Q: What surface does the antibody cover on this DUF4911 domain-containing protein from Sandaracinus amylolyticus?

Target: MSDTTDGASHVPLGEGLVVRRLRMQPSDIVRLRGILAGYDGLASAHGDRTGVVVLVTTTDREAELDEWLEDVAREIALEVIAE

Starting heavy-chain and light-chain variable domains: VH: DVQLQESGPSLVKPSQTLSLTCSVTGDSIRYLILSWIRKFPGNRLEYMGYVSYVDDTYYNPSLKSRISITRDTSKNQYYLDLNSVTTEDTATYYCANGFLDYWGQGTLVTVSA VL: DIVLTQSPATLSVTPGNSVSLSCRASQSVDTNLHWYQQKSHESPRLLIKFASFLQSGIPSRFSGSGSGTDFTLSINSVETEDFGMYFCQQNTNFLYTFGGGTKLEIK

Predicted complex (target, then binder):
């Protein structure tokens, strides 16, 4: 299983990791990070000034991340970019 | 990539419902916000609204009592229903993603008696 | 509603010359301002996102600048394929609005 510490800008990063690339309003990135902080290290979030956010987690938490995303999508208008 | 294609009638009579379909290929509709936009004669563009992949909607307040945007994930299709149309609804109708970087080709709908 | 006012309405230019198109917002949109090109019989094409970021596949002769209420699209050395309509669009909230457009035509 590889460690992909430099893969935030390119997906997929490697084995054992799950990546979701999101698009939202740039002003919503702070809200997303705040909501995520309440979830026991569910994912790391790496955003930019254009509203693209990359979430990274482990394969054993993939289902939990996707359920979380569905809940967040009811509060923040977001897309999951096809990959 | 993602491709979007509008389809539906080109002529609708006043007081009827305008119904259009946007077909999405190259991606799952489960992961997109799908928007409808129209362009009136004279080049004025109007954002109509969206449906999200969790079925949340937003509608332009100017249309709120007449518009419905829905989706069918099993068909990768999104729908626009605009009720009680008048000749003022004559326009080219486009579907696009939520951030308007992918657009369909557009379909002209004429409302006339 | 946030009103976007584009000027001029029509801009005539000889290919090879440079032009600037203006978009002014009725209230601050920060950098949430985007530029589209629409040629005859085509759908709108995103050129510049978030005031200044060039969309992938768009020629580098296009550039954008501005923040708040005043925005400019610049085309350095206009080419014949550049003629058509140009629209600005804002997305600071869910009620997206568009400018009235600038027609770029051959002089």
């Amino acid at each position: 299983m590889s460690d992909t510490t430099d893969g935030a800008s390119h997906v997929p990063l490697g084995e054992g990791l799950v990546v979701r690339r999101l698009r939202m309003q740039p002003s919503d990135i702070v809200r997303l990070r705040g909501i995520l902080a309440g979830y026991d290290g569910l994912a790391s979030a790496h955003g930019d000034r254009t509203g693209v956010v990359v979430l990274v987690t482990t394969t054993d938490r993939e289902a939990e991340l996707d359920e979380w995303l569905e809940d967040v999508a009811r509060e923040i208008a977001l897309e999951v970019i096809a990959e | 990539d993602v491709q979007l294609q509008e389809s539906g009638p080109s002529l609708v009579k006043p007081s009827q419902t305008l119904s259009l379909t946007c077909s999405v290929t190259g991606d799952s509709i489960r992961y997109l916000i799908l928007s409808w936009i129209r362009k009136f004669p004279g080049n004025r563009l109007e954002y109509m609204g969206y449906v999200s992949y969790v079925d949340d909607t937003y509608y332009n307040p100017s249309l709120k009592s007449r518009i419905s945007i829905t989706r069918d994930t099993s068909k990768n299709q999104y729908y626009l229903d605009l009720n009680s149309v008048t000749t003022e609804d004559t326009a080219t109708y486009y579907c696009a993603n939520g951030f308007l970087d992918y657009w369909g080709q557009g379909t002209l709908v004429t409302v006339s008696a | 509603d946030i009103v976007l006012t584009q000027s001029p309405a029509t801009l005539s230019v000889t290919p090879g010359n440079s032009v600037s198109l203006s978009c002014r917002a009725s209230q601050s949109v920060d950098t949430n301002l985007h530029w589209y090109q629409q040629k005859s019989h085509e759908s709108p094409r995103l050129l510049i996102k978030f005031a200044s970021f060039l969309q992938s596949g768009i020629p580098s002769r296009f550039s954008g600048s501005g923040s708040g209420t005043d925005f400019t699209l610049s085309i350095n050395s206009v080419e014949t394929e550049d003629f058509g309509m140009y629209f600005c669009q804002q997305n600071t909230n869910f009620l997206y609005t568009f400018g009235g457009g600038t027609k770029l035509e051959i002089k």

A: The heavy chain covers a helix bearing target E70, A73 and R74, the A77 to V80 loop, and R23. The light chain meets target Q25, P26 and T50. Numbering is sequential along each chain. All structures and outcomes here are predictions, with no binding measurements behind them.

Q: The first trial makes light-chain F50->Q and N91->S. F50 rests on target P26 and T50; N91 makes a backbone hydrogen bond to Q25. What happens?

A: The pair ranks far better and becomes the parent, the design to build on. Q50 keeps both neighbors, S91 only grazes Q25, and heavy-chain F99 and D101 gain packing on target Q25 and R23, respectively. The interface may settle more snugly, though neither substitution is tested alone.

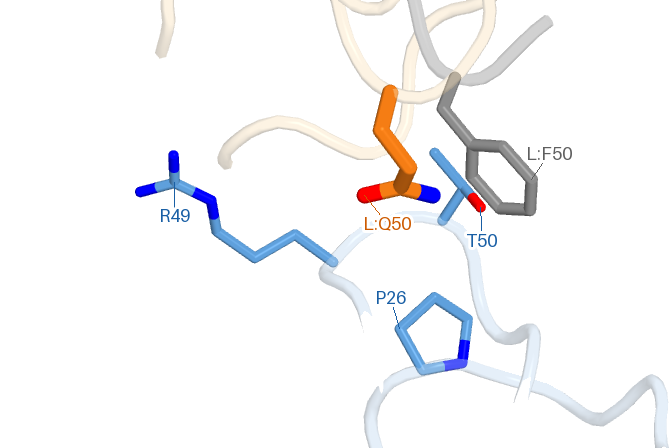
Light-chain F50->Q beside target P26, R49 and T50, with the old side chain gray, the new orange and the target blue. Each close-up shows one of several predicted models, with close polar atoms joined by dashes; a bond that most other predictions lack is treated as absent in the text.

Q: What about heavy-chain S28->L, I29->Y, F99->I and Y102->R? F99 lies against target R23, M24, Q25 and E79; the others make little contact.

A: This is predicted to be strongly deleterious, and the model cannot place the antibody reliably. Losing the broad F99 ring is a plausible cause.

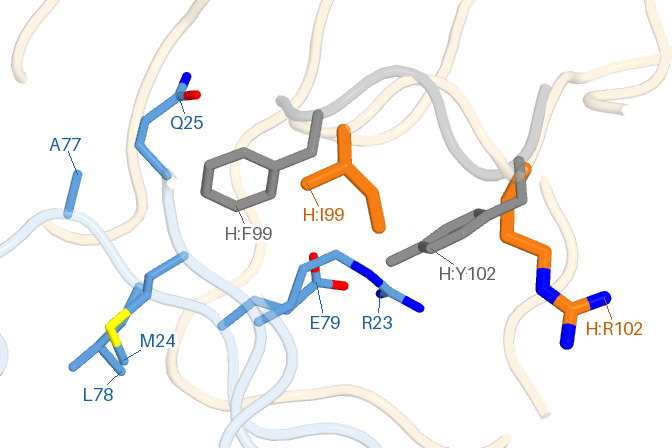
Heavy-chain F99->I and Y102->R, overlaid on the parent's pose, near target R23, Q25 and E79.

Q: Next come heavy-chain D101->Y and light-chain Q50->L, F53->W and S91->N. D101 forms a salt bridge with target R23, Q50 touches P26 and T50, F53 covers R49 and T50, and S91 brushes Q25.

A: The variant ranks far worse. Y101 still lies against R23 and hydrogen-bonds to the T50 backbone, but the salt bridge is gone. L50 adds R49, while W53 loses steady contact. The missing charge pair may matter.

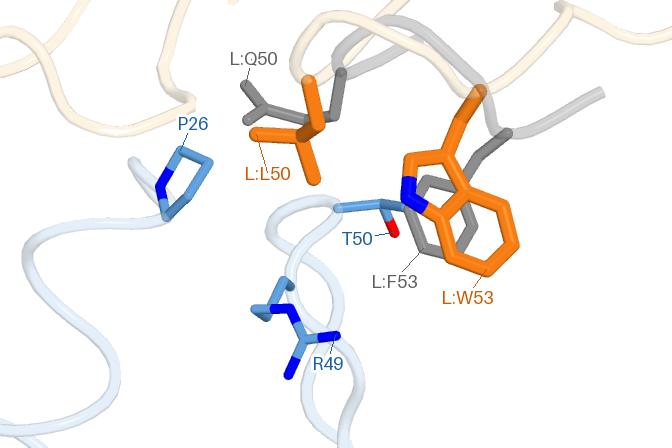
Light-chain Q50->L and F53->W near target P26, R49 and T50.

Q: And heavy-chain Y102->D, at a residue skimming target R23 and E79, with light-chain Q50->Y, over P26 and T50?

A: They are predicted to be neutral, so the parent stays. Y50 keeps the same neighbors and D102 has no steady contact. Light-chain position 50 apparently can accommodate a ring.

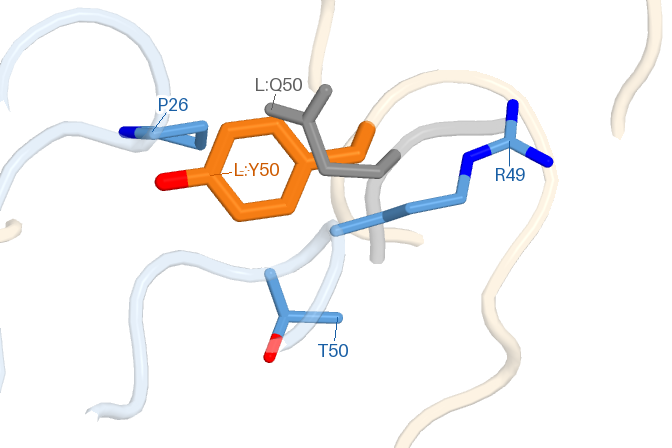
Light-chain Q50->Y beside target P26, R49 and T50.

Q: How do heavy-chain Y31->L, I33->E and D101->R fare with light-chain Y96->N? Y31 touches target A73, L78 and V80, I33 touches A77, D101 pairs with R23, and Y96 hydrogen-bonds to Q25.

A: By the model, this design is much less likely to bind, and its placement is uncertain. In the parent's pose, R101 would face R23 and E33 would lie near target E79, so charge repulsion is a reasonable suspect.

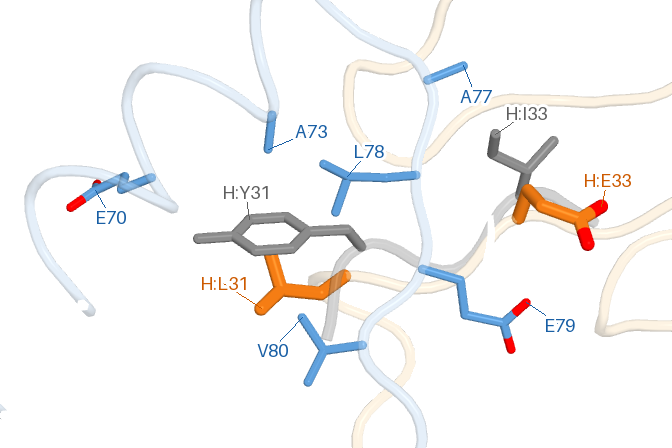
Heavy-chain Y31->L and I33->E, overlaid on the parent's pose, near target A73 and A77 to V80.

Q: Consider heavy-chain I29->K, D101->L and Y102->K with light-chain Q50->L. I29 has no steady contact, D101 pairs with target R23, Y102 grazes R23 and E79, and Q50 meets P26 and T50.

A: The set is computed to be very unfavorable. The antibody docks differently, with L50 on target A77 and L78 and none of the new heavy-chain residues engaged. Removing the acid while adding lysines may discourage the approach to R23.

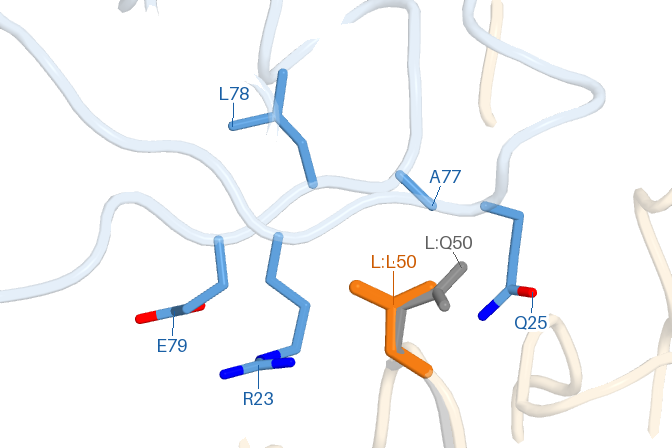
Light-chain Q50->L, with the parent overlaid on the new pose, near target A77, L78 and E79.

Q: What of heavy-chain Y50->W, Y53->V and D101->E with light-chain F94->R? Y53 lies on target A73 and L78 and hydrogen-bonds to the backbone there and at I76. D101 pairs with R23; Y50 and F94 lack steady contacts.

A: The combination is predicted to be beneficial and becomes the parent. W50 reaches target A77, E101 preserves the salt bridge, V53 makes only faint contact, and R94 stays unengaged. Light-chain K49 and S91 gain hydrogen bonds to the target T50 backbone and Q25, respectively. Together these gains may outweigh the lost tyrosine bonds.

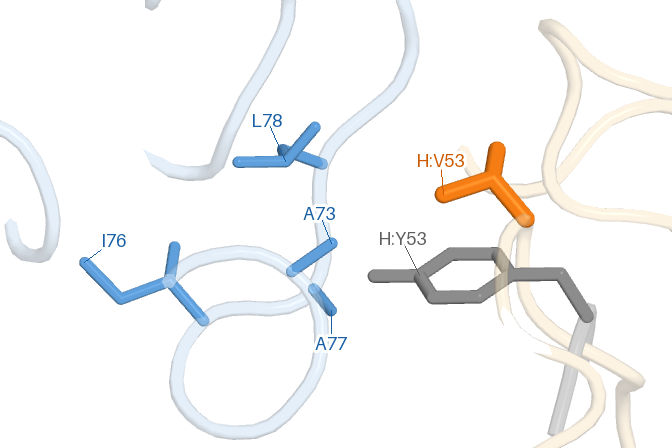
Heavy-chain Y53->V beside target A73, I76, A77 and L78.

Q: Suppose heavy-chain V53->Y accompanies D56->T. V53 brushes target A73 and L78, and D56 brushes R74.

A: That ranks worse. Y53 merely grazes E70 without recovering its earlier bonds, and T56 skims A73 and R74. Losing a negative charge near R74 could contribute.

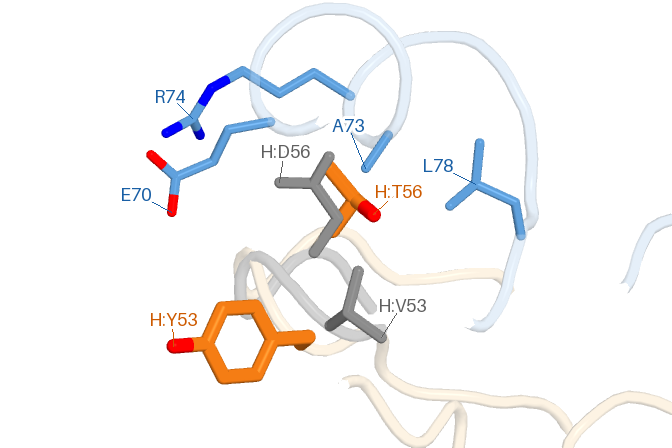
Heavy-chain V53->Y and D56->T near target E70, A73, R74 and L78.

Q: Another trial combines heavy-chain L32->R, G98->N and Y102->Q with light-chain F53->N. L32 grazes target E79, G98 bonds to it through the backbone, Y102 grazes R23, and F53 covers R49 and T50.

A: The result is computed to be strongly unfavorable. R32 hydrogen-bonds to the V80 backbone and N98 to R23, but Q102 and N53 lack steady contacts, and heavy-chain N97 releases E79. The new bonds seem a poor trade.

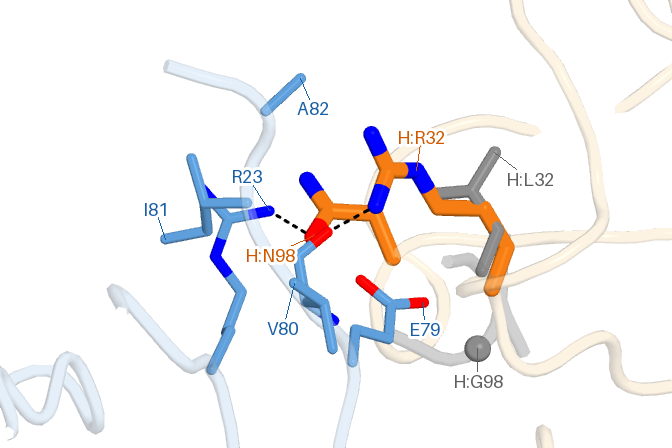
Heavy-chain L32->R and G98->N near target R23, E79 and V80.

Q: How about heavy-chain Y31->I, L32->I and N97->R with light-chain N32->D? Y31 rests on target V80, their backbones bonded; L32 skims E79, N97 hydrogen-bonds to E79, and N32 skims P26.

A: This ranks far below the parent. R97 forms a salt bridge with E79 but sits near the positive R23. D32 bonds to target S27, while I31 loses the backbone bond. Repulsion and that loss may cancel the gains.

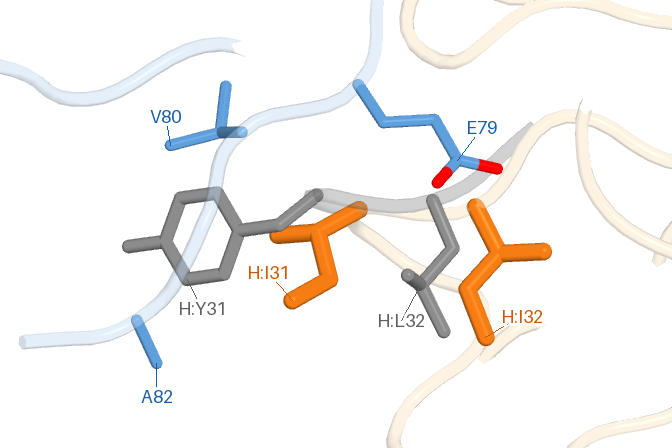
Heavy-chain Y31->I and L32->I beside target E79, V80 and A82.

Q: What does heavy-chain D56->T do alone, given its faint contact with target R74?

A: It is predicted to be strongly deleterious. T56 has no steady contact, heavy-chain N97 loses packing on target E79, and heavy-chain E101 sits near that like charge. Attraction between D56 and R74 may help, but the contacts do not explain so large a drop.

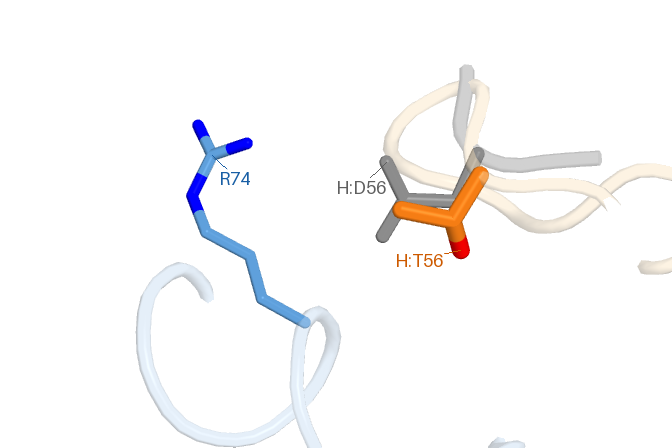
Heavy-chain D56->T near target R74.

Q: And heavy-chain L32->K with V53->Y? L32 lightly touches target E79, and V53 lightly touches A73 and L78.

A: By the model, the pair is less likely to bind. K32 lies against E79 and Y53 covers A73, L78 and V80, yet heavy-chain N97 and G98 lose their hydrogen bonds to E79. Those bonds may be worth more than the added packing.

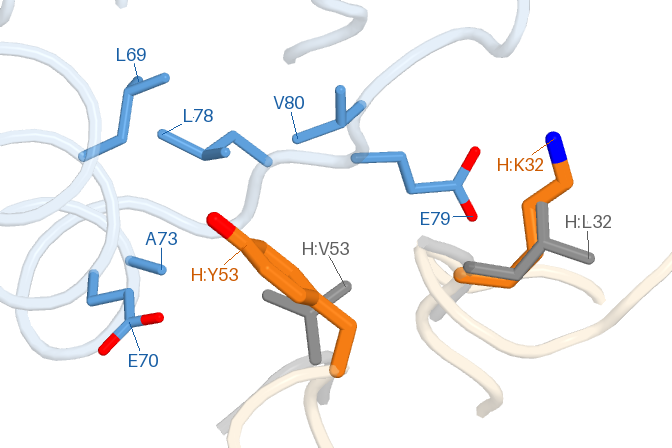
Heavy-chain V53->Y and L32->K near target A73, L78, E79 and V80.

Q: Take heavy-chain I33->A and D56->S with light-chain Q50->F and F53->I. I33 lines target A77 to E79, with a backbone bond to E79. D56 brushes R74, Q50 meets P26, and F53 covers R49 and T50.

A: They rank far worse, with no dependable docking arrangement. Trimming I33 probably removes central packing, although the loss of D56 is also suspect.

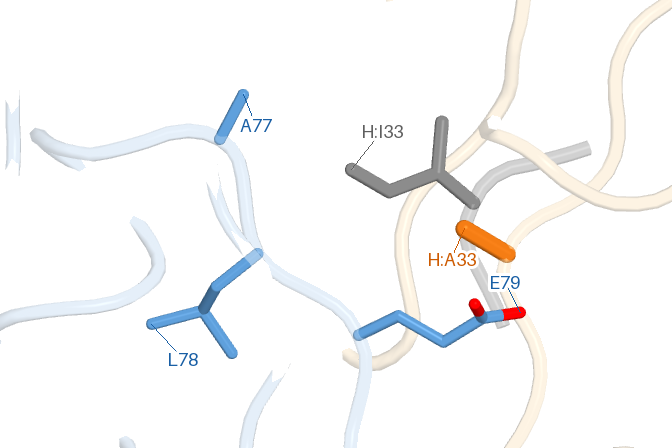
Heavy-chain I33->A beside target A77, L78 and E79.

Q: What about heavy-chain Y31->W, where tyrosine rests on target V80 and shares a backbone hydrogen bond with it?

A: This substitution is computed to be favorable and is carried forward. W31 keeps the bond and spreads across L69, E70, L78 and V80. Heavy-chain R30 gains a salt bridge with target E70, and heavy-chain D27 reaches A82. The larger ring appears to fill a mostly hydrophobic patch between helix and loop.

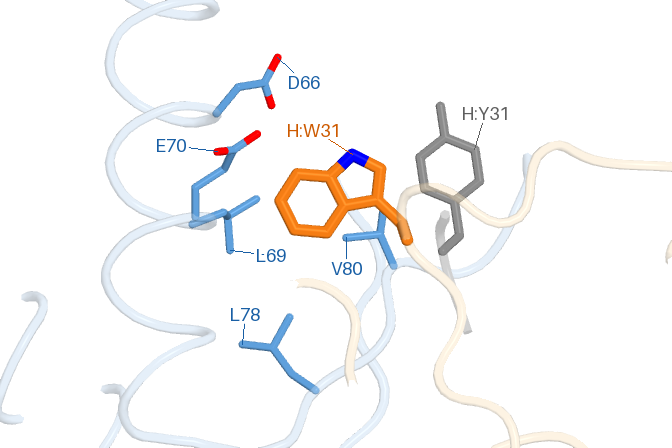
Heavy-chain Y31->W among target D66, L69, E70, L78 and V80.

Q: And heavy-chain D56->T, beside target R74, with G98->F, whose glycine backbone bonds to E79?

A: The prediction is strongly unfavorable. T56 touches R74 and F98 meets Q25 and A77, but the E79 bond disappears and heavy-chain W31 loses target L69 and E70. The ring may displace the antibody, though D56->T already ranks poorly alone.

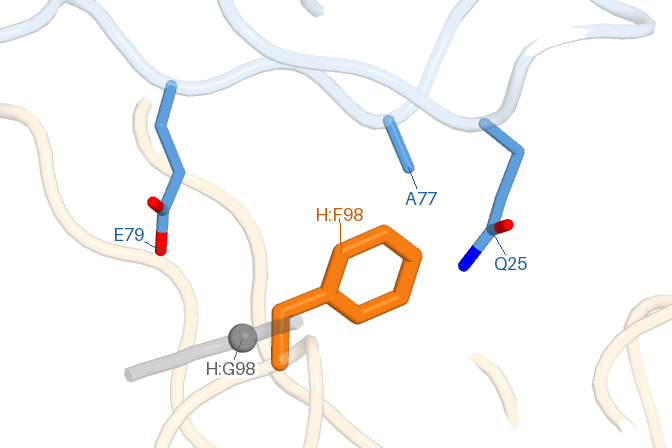
Heavy-chain G98->F near target Q25, A77 and E79.

Q: Which design ranks best overall?

A: The one carrying heavy-chain Y31->W, Y50->W, Y53->V and D101->E with light-chain F50->Q, N91->S and F94->R. It ranks far better than the start, with a confidently predicted interface.

Its sequences: VH: DVQLQESGPSLVKPSQTLSLTCSVTGDSIRWLILSWIRKFPGNRLEYMGWVSVVDDTYYNPSLKSRISITRDTSKNQYYLDLNSVTTEDTATYYCANGFLEYWGQGTLVTVSA VL: DIVLTQSPATLSVTPGNSVSLSCRASQSVDTNLHWYQQKSHESPRLLIKQASFLQSGIPSRFSGSGSGTDFTLSINSVETEDFGMYFCQQSTNRLYTFGGGTKLEIK

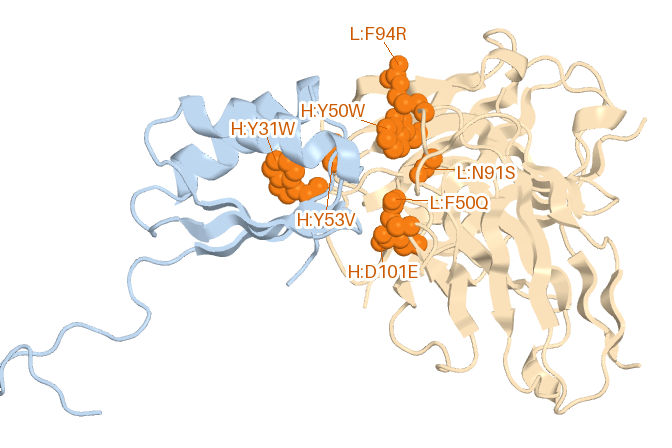
The final complex, with the target pale blue, the binder pale orange and side chains that differ from the start as orange spheres.

Q: What does this target want from a binder?

A: The predictions favor a large aromatic at heavy-chain 31, covering target L69, L78 and V80, and an acid at heavy-chain 56, near R74. Both have support from single substitutions.

Evidence from combinations favors hydrophobic heavy-chain I33 and W50 along the A77 loop, aromatic F99 across R23 to Q25, and aspartate or glutamate at 101 facing R23. Heavy-chain N97 and G98 supply hydrogen bonds to target E79. Light-chain F53 covers target R49 and T50, Y96 bonds to Q25, and position 50 accepts glutamine or tyrosine.

The predictions argue against removing either acid, placing positive charge beside R23, or adding bulk that disturbs the bonds to E79.